An isoleucine in one of the target's strands met the starting binder in two ways: its backbone paired with a binder strand, and greasy binder side chains gathered around it. The target was the epsilon chain of a sodium-specific ATP synthase from Thermosediminibacteraceae, and its partner was a 90-residue minibinder. All structures and binding effects here were computed, not measured in a laboratory.

Target sequence: MTFRFIMFSPSGSVEHDVTKLILPGLEGDIGVLARHAPEIIALRAGRLKVLGNDFEEYYSVGTGLVKVLPRETTVITEYFKRDGA

Starting binder: MSRFEFEESREEESLRRLTVDEDADIEEEIVREDGVLTVMITVRSRKEMYVIILRFDKEGKLVVLRFYEIRDAEELDRAIELFERLVEEN

Computed backbone of the complex, before any changes:
Amino acid sequence: MTFRFIMFSPSGSVEHDVTKLILPGLEGDIGVLARHAPEIIALRAGRLKVLGNDFEEYYSVGTGLVKVLPRETTVITEYFKRDGA
Amino acid sequence: MSRFEFEESREEESLRRLTVDEDADIEEEIVREDGVLTVMITVRSRKEMYVIILRFDKEGKLVVLRFYEIRDAEELDRAIELFERLVEEN
Repeated sequence: MTFRFIMFSPSGSVEHDVTKLILPGLEGDIGVLARHAPEIIALRAGRLKVLGNDFEEYYSVGTGLVKVLPRETTVITEYFKRDGA
Repeated sequence: MSRFEFEESREEESLRRLTVDEDADIEEEIVREDGVLTVMITVRSRKEMYVIILRFDKEGKLVVLRFYEIRDAEELDRAIELFERLVEEN
């Protein structure tokens, strides 16, 4: 099952339909799947992993905040850069 | 008027990971202008309302993070006024 992933920084945004996220939460890595209950998570600088049906991507991200909803997760962060690009 | 900023500093641990009711409505307003990103997140459920305001400066640094637990309309109005002032300062 997929859900919408959207990520904002001051310089730009990306979005994907994804199956799983691994977020660098302030208290440790947090996995997010579709139908995850609503939650606000503080984001630390670190590595964010994005999984879709046929792809896997990694981003370096800064400090920020994550809004989690059952069908949509929004990341708001100081910066993001796709790793290995 | 209440001192939202004092209450903000006492809420740091609850902001690390805020689990809300399953029926909660979470909305955001995002304003990007001149390399500055200003965000207001409103969390509303049957029993609780929160407002979170973030601002990232032109260097991309998070320079404002405010967390309000909203108990009445006056507190909501003050949180919205802060957001509007930050947006105007761009």

That isoleucine was the target's Ile40, and its backbone partner was binder Leu18. The binder's sheet also covered target Phe8, Pro10, Leu65 and Ile76, while salt bridges reached target Glu27, Glu39 and Lys67. Each variant below put one or more binder mutations into the current lead, the best design so far.

## Arg17Asn

Applied to the starting binder, Arg17Asn was predicted to be neutral for binding. On the first strand, arginine had lain against target Ile30 and formed a salt bridge with Glu39. Asparagine instead hydrogen-bonded to the backbone of target Ala42. Binder Arg16 and Thr19 lost polar contacts, while binder Leu15 and Leu37 gained packing, so the changes may have cancelled out. The lead stayed as it was.

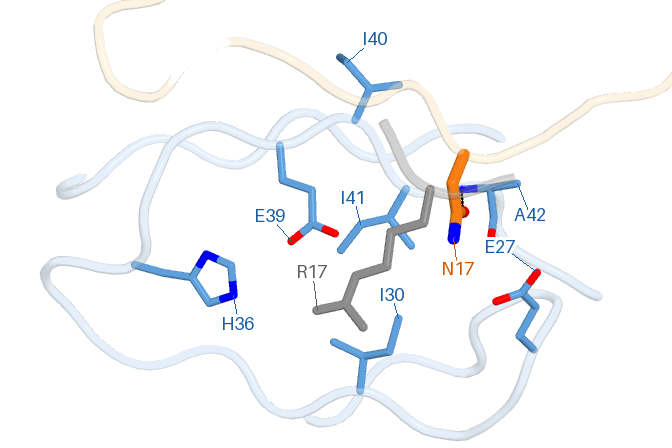
Arg17Asn near target Ile30, Glu39 and Ala42, with the old side chain in gray, the new one in orange and target residues in blue. Throughout, dashed lines are the polar contacts of just the one model drawn; only those that persist from model to model count as bonds in the text.

## Ile52Thr

With Ile52Thr included, the binder was expected to underperform the current lead by a wide margin. Isoleucine on the fourth strand had touched both Ile40 and Leu65 of the target, but threonine reached only Leu65. A smaller, more polar side chain probably covered this greasy patch poorly, and the mutation was dropped.

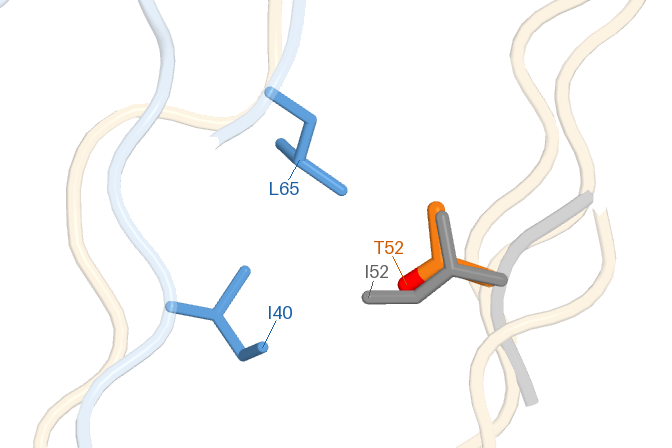
Ile52Thr beside target Ile40 and Leu65.

## Leu37Met

Predicted binding by the Leu37Met variant surpassed that of the current lead. Leucine on the third strand had rested on target Ser9 and Pro10. Methionine kept both and added Phe8, although binder Arg32 lost its hydrogen bond to the backbone of target Pro10. The longer, more flexible side chain plausibly fitted better against the aromatic ring. This variant became the lead.

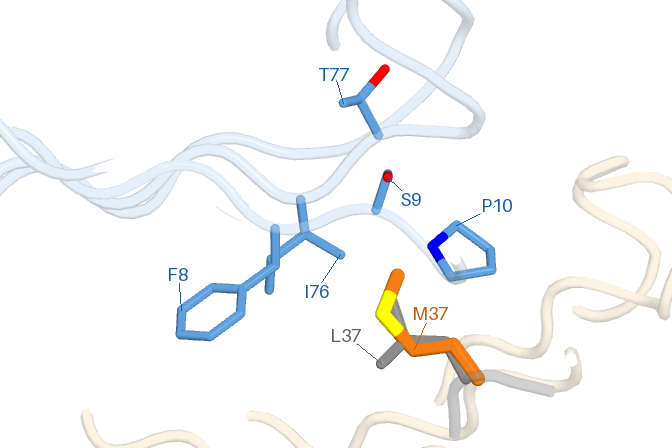
Leu37Met with target Phe8, Ser9 and Pro10.

## Phe6Asp

The affinity prediction for Phe6Asp came back flat. Neither residue made steady contact with the target from this binder loop, which probably explains why trading a ring for a negative charge mattered so little. The change was not kept.

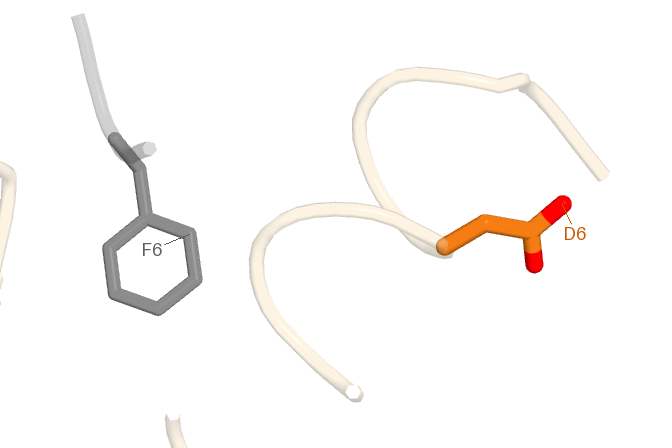
Phe6Asp, with the old binder laid onto the new pose and no target residue close enough to draw.

## Leu65Met

The modelled outcome of Leu65Met was no real change in binding. This was the binder's own Leu65, on its fifth strand, and like the methionine replacing it, it had no lasting contact with the target. Leucine stayed.

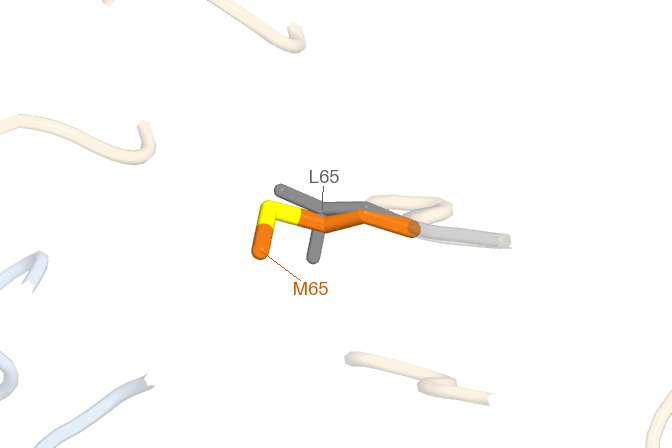
Binder Leu65Met, with no target residue near enough to show.

## Glu22Asp

In this binder, Glu22Asp was predicted to have little effect on binding. The loop glutamate had grazed target Pro38, and aspartate grazed Ala37 and Pro38. The mutation preserved the charge at the rim of the interface, and the lead was unchanged.

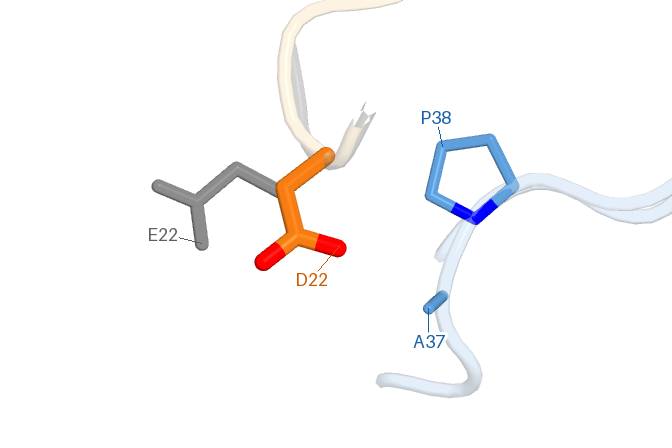
Glu22Asp near target Ala37 and Pro38.

## Val43Ile

A binder carrying Val43Ile was expected to track the current lead closely. Both side chains leaned on target Ile40 from the third strand. The extra carbon seemed to fit without finding a new partner, and valine was retained.

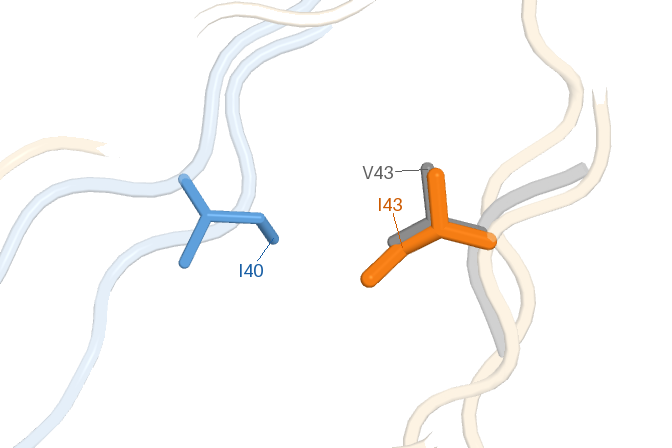
Val43Ile next to target Ile40.

## Arg16Trp + Ala24Leu + Leu62Ile

Computed binding by the Arg16Trp + Ala24Leu + Leu62Ile variant trailed far behind that of the current lead. All three sat in binder loops. Arg16 had packed against target Leu26 and Glu27 and made a backbone hydrogen bond with Ala42, whereas tryptophan held no steady contact. Leu24 settled on target Pro38, which alanine had only brushed, and Ile62 kept its hold on target Glu78 while adding Thr63.

A bulky ring dislodging the loop at position 16 was a plausible cause, but no variant tested it alone. All three mutations were discarded.

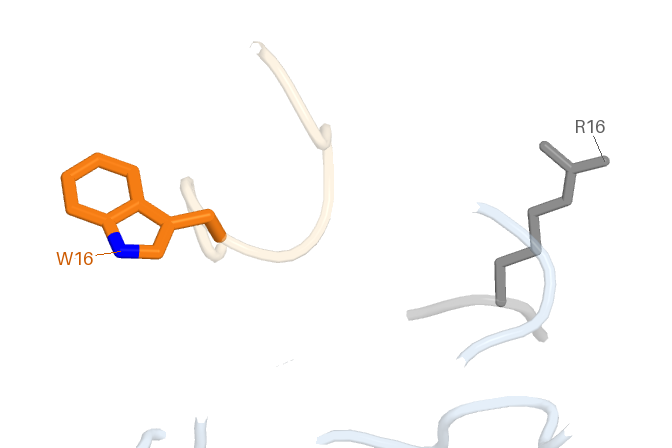
Arg16Trp, with the old binder overlaid on the new pose and no target residue within drawing range.

## Arg16Ser + Ile26Val + Arg32Leu

For Arg16Ser + Ile26Val + Arg32Leu, predicted affinity held level. Ser16 preserved the packing and the backbone bond to target Ala42, and added a hydrogen bond to Glu27. On the second strand, Val26 lost target Ile40 but kept Lys67 and Leu69. Leu32 still touched target Pro10 but gave up arginine's hydrogen bonds to the backbone of Ser9 and Gly12. Either these contacts mattered little or gains offset losses, and the set was not adopted.

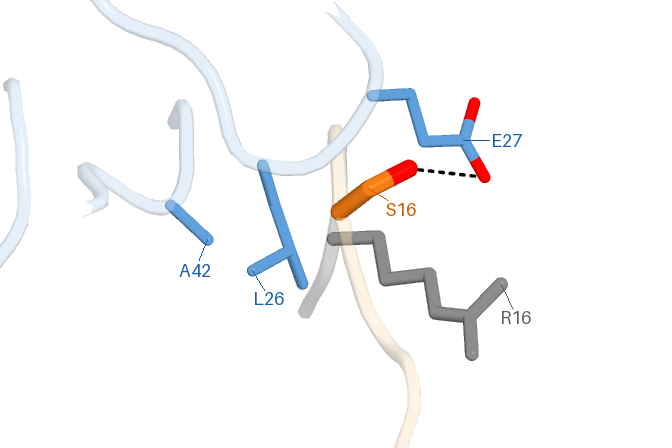
Arg16Ser with target Leu26, Glu27 and Ala42.

## Leu15Ile + Arg17Glu + Leu62Met

The predicted result of Leu15Ile + Arg17Glu + Leu62Met was a loss of binding. Glu17 gave up the contact with target Ile30 and replaced the salt bridge to Glu39 with two neighboring negative charges. Ile15 packed against target Leu65, where leucine had only skimmed Ile40 through Ala42. Met62 added target Thr63 and Gly64 to its Glu78 contact.

Since neutral asparagine had been tolerated at position 17, repulsion seemed a likelier problem than the missing salt bridge, though the other mutations could have contributed. None was kept.

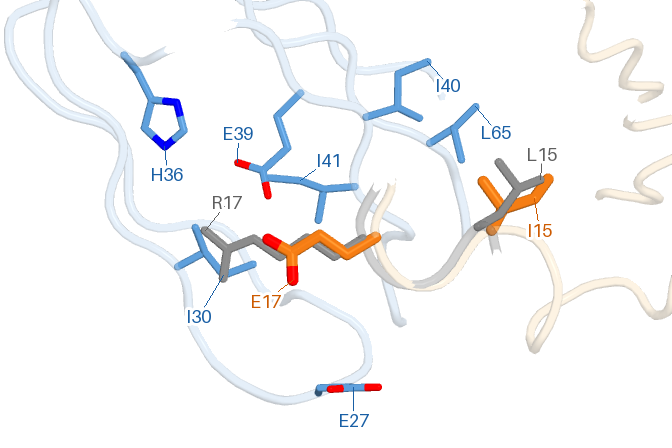
Arg17Glu and Leu15Ile among target Ile30, Glu39, Ile40 and Leu65.

## Phe56Trp

Applied to the current lead, Phe56Trp was predicted to be detrimental to binding. Phenylalanine on the fourth strand had nestled against target Pro10, Ile76, Thr77 and Glu78. Tryptophan lost Thr77, and the effects spread: binder Leu54 came off target Leu65, and binder Leu62 lost its backbone hydrogen bond with Glu78. New contacts appeared elsewhere, but the larger ring seemed to shift a snug fit. Phenylalanine remained.

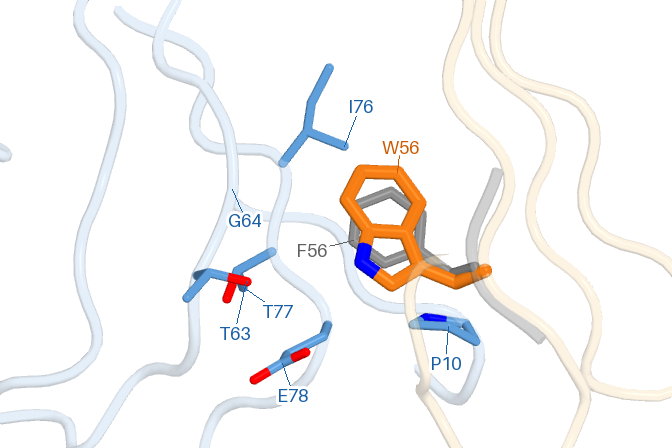
Phe56Trp with target Pro10, Ile76, Thr77 and Glu78.

## Glu22Ser

With Glu22Ser in place, the binder was expected to perform much like the current lead. Serine, like glutamate, just brushed target Pro38, suggesting that this loop position needed neither length nor charge. The lead did not change.

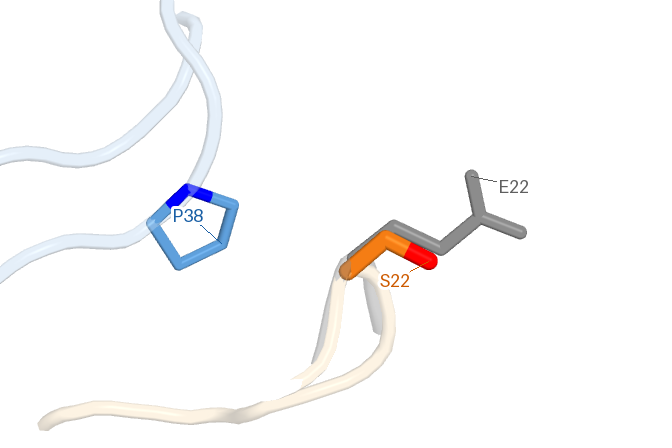
Glu22Ser beside target Pro38.

## Ile26Val + Ile52Phe + Leu62Phe

Modelled binding by the Ile26Val + Ile52Phe + Leu62Phe variant fell short of the current lead's. Val26 again lost target Ile40. Phe52 touched the same target Ile40 and Leu65 as isoleucine had, while Phe62 kept Glu78 and spread onto Thr63 and Gly64. The contacts offered no clear explanation, although the rigid rings may have fitted awkwardly. The combination was set aside.

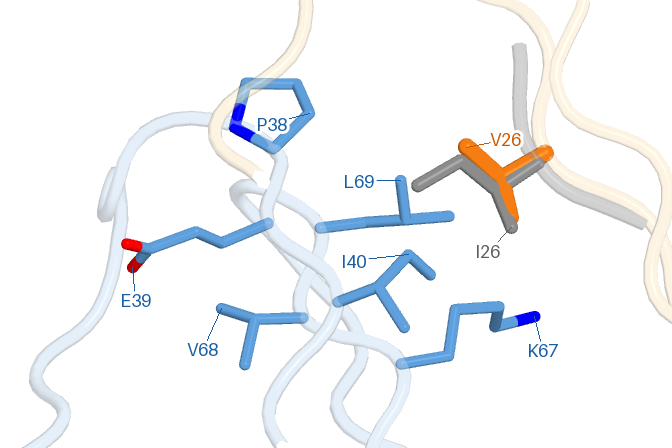
Ile26Val near target Ile40, Lys67 and Leu69.

## Gly35Lys

The affinity forecast for Gly35Lys was essentially unchanged. This binder loop only grazed target Pro10 with either residue, so the added positive charge apparently found no partner. Glycine stayed.

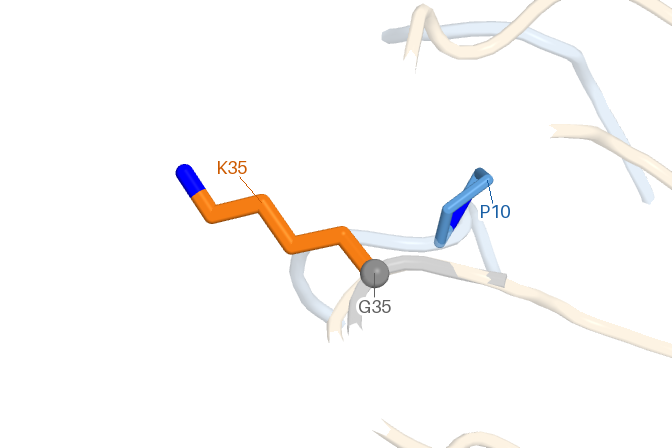
Gly35Lys near target Pro10.

## Leu15Lys + Ile52Glu + Gly60Met

The computed outcome of Leu15Lys + Ile52Glu + Gly60Met was a large loss of binding. Glu52 let go of target Ile40 and scarcely reached Leu65. The two loop positions stayed marginal, with Lys15 brushing target Ala42 and Met60 brushing Glu78 and Tyr79. A charge facing the greasy patch was the likeliest cause, in keeping with the threonine result, but it was not isolated here. The variant was dropped.

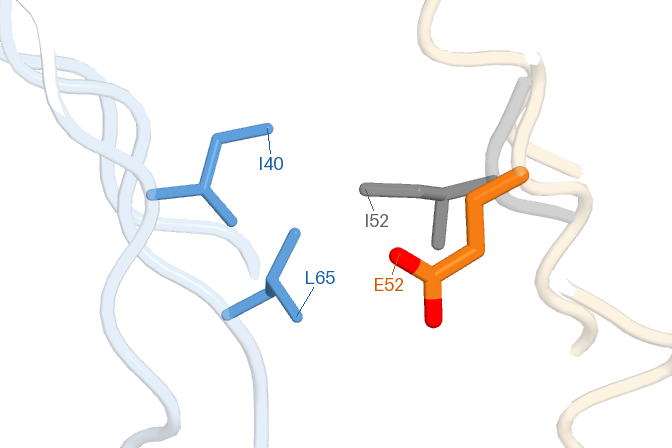
Ile52Glu facing target Ile40 and Leu65.

## Arg16Ala + Thr19Lys + Glu22Asp

Together, Arg16Ala + Thr19Lys + Glu22Asp were predicted to benefit binding. Ala16 kept arginine's packing on target Leu26 and Glu27 and the backbone bond to Ala42. On the first strand, Lys19 exchanged threonine's hydrogen bond to target Glu39 for packing against it. Asp22 again grazed target Ala37 and Pro38.

Lysine may have suited its acidic neighbor, although no salt bridge appeared, and alanine may have let the loop sit more easily. Glu22Asp alone had been neutral, but the gain could not be assigned to any one mutation. All three entered the new lead.

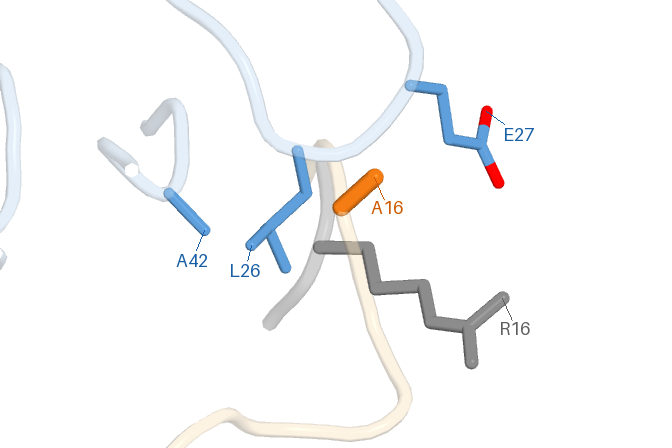
Arg16Ala with target Leu26, Glu27 and Ala42.

## Ile26Val

With Ile26Val as its only new mutation, the binder was expected to keep pace with the current lead. Valine held target Lys67 and Leu69 but lost Ile40, against which binder Val43 now packed, perhaps compensating. The result suggested that valine had not been the main problem in the variant with two new phenylalanines. Isoleucine was retained.

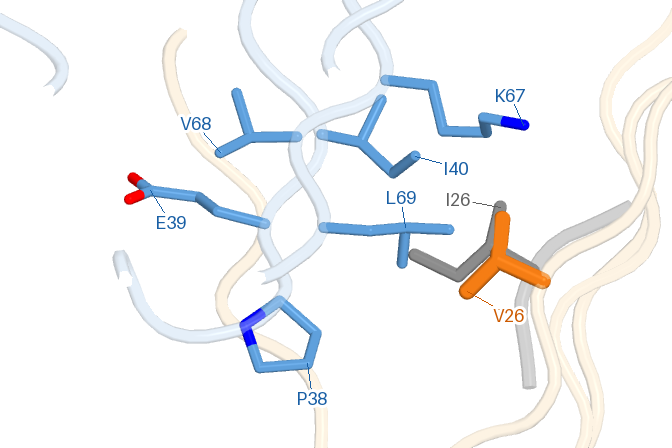
Ile26Val alongside target Ile40, Lys67 and Leu69.

## What the target wanted

The best design carried Arg16Ala + Thr19Lys + Glu22Asp + Leu37Met. It was predicted to bind far better than the starting binder, with a confidently modelled interface.

Final binder: MSRFEFEESREEESLARLKVDDDADIEEEIVREDGVMTVMITVRSRKEMYVIILRFDKEGKLVVLRFYEIRDAEELDRAIELFERLVEEN

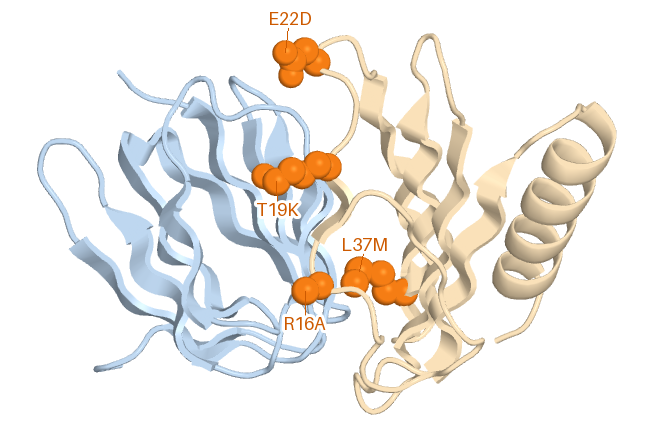
The final complex, with the target in pale blue, the binder in pale orange and the side chains that differ from the start as orange spheres.

The predictions favored well-fitted hydrophobic side chains on the binder's sheet: isoleucine at 52 against target Ile40 and Leu65, phenylalanine at 56 between target Pro10 and Ile76 through Glu78, and methionine at 37 reaching target Phe8. Backbone hydrogen bonds from binder positions 16, 18 and 62 to target Ala42, Ile40 and Glu78 completed the final interface's framework.

Around that core, the models accepted a small residue at binder position 16, arginine or asparagine at 17, and isoleucine or valine at 26. Lysine at 19, beside target Glu39, belonged to a favorable combination. Binder positions 6, 22, 35, 43 and 65 were indifferent to the changes tried.

The clearest things to avoid, on these predictions, were a small polar residue at binder position 52 and tryptophan at 56. Evidence from combined mutations also argued, less firmly, against glutamate at 17 or 52, phenylalanine at 52, tryptophan at 16 and replacing Leu62, where extra contacts never came with better predicted binding.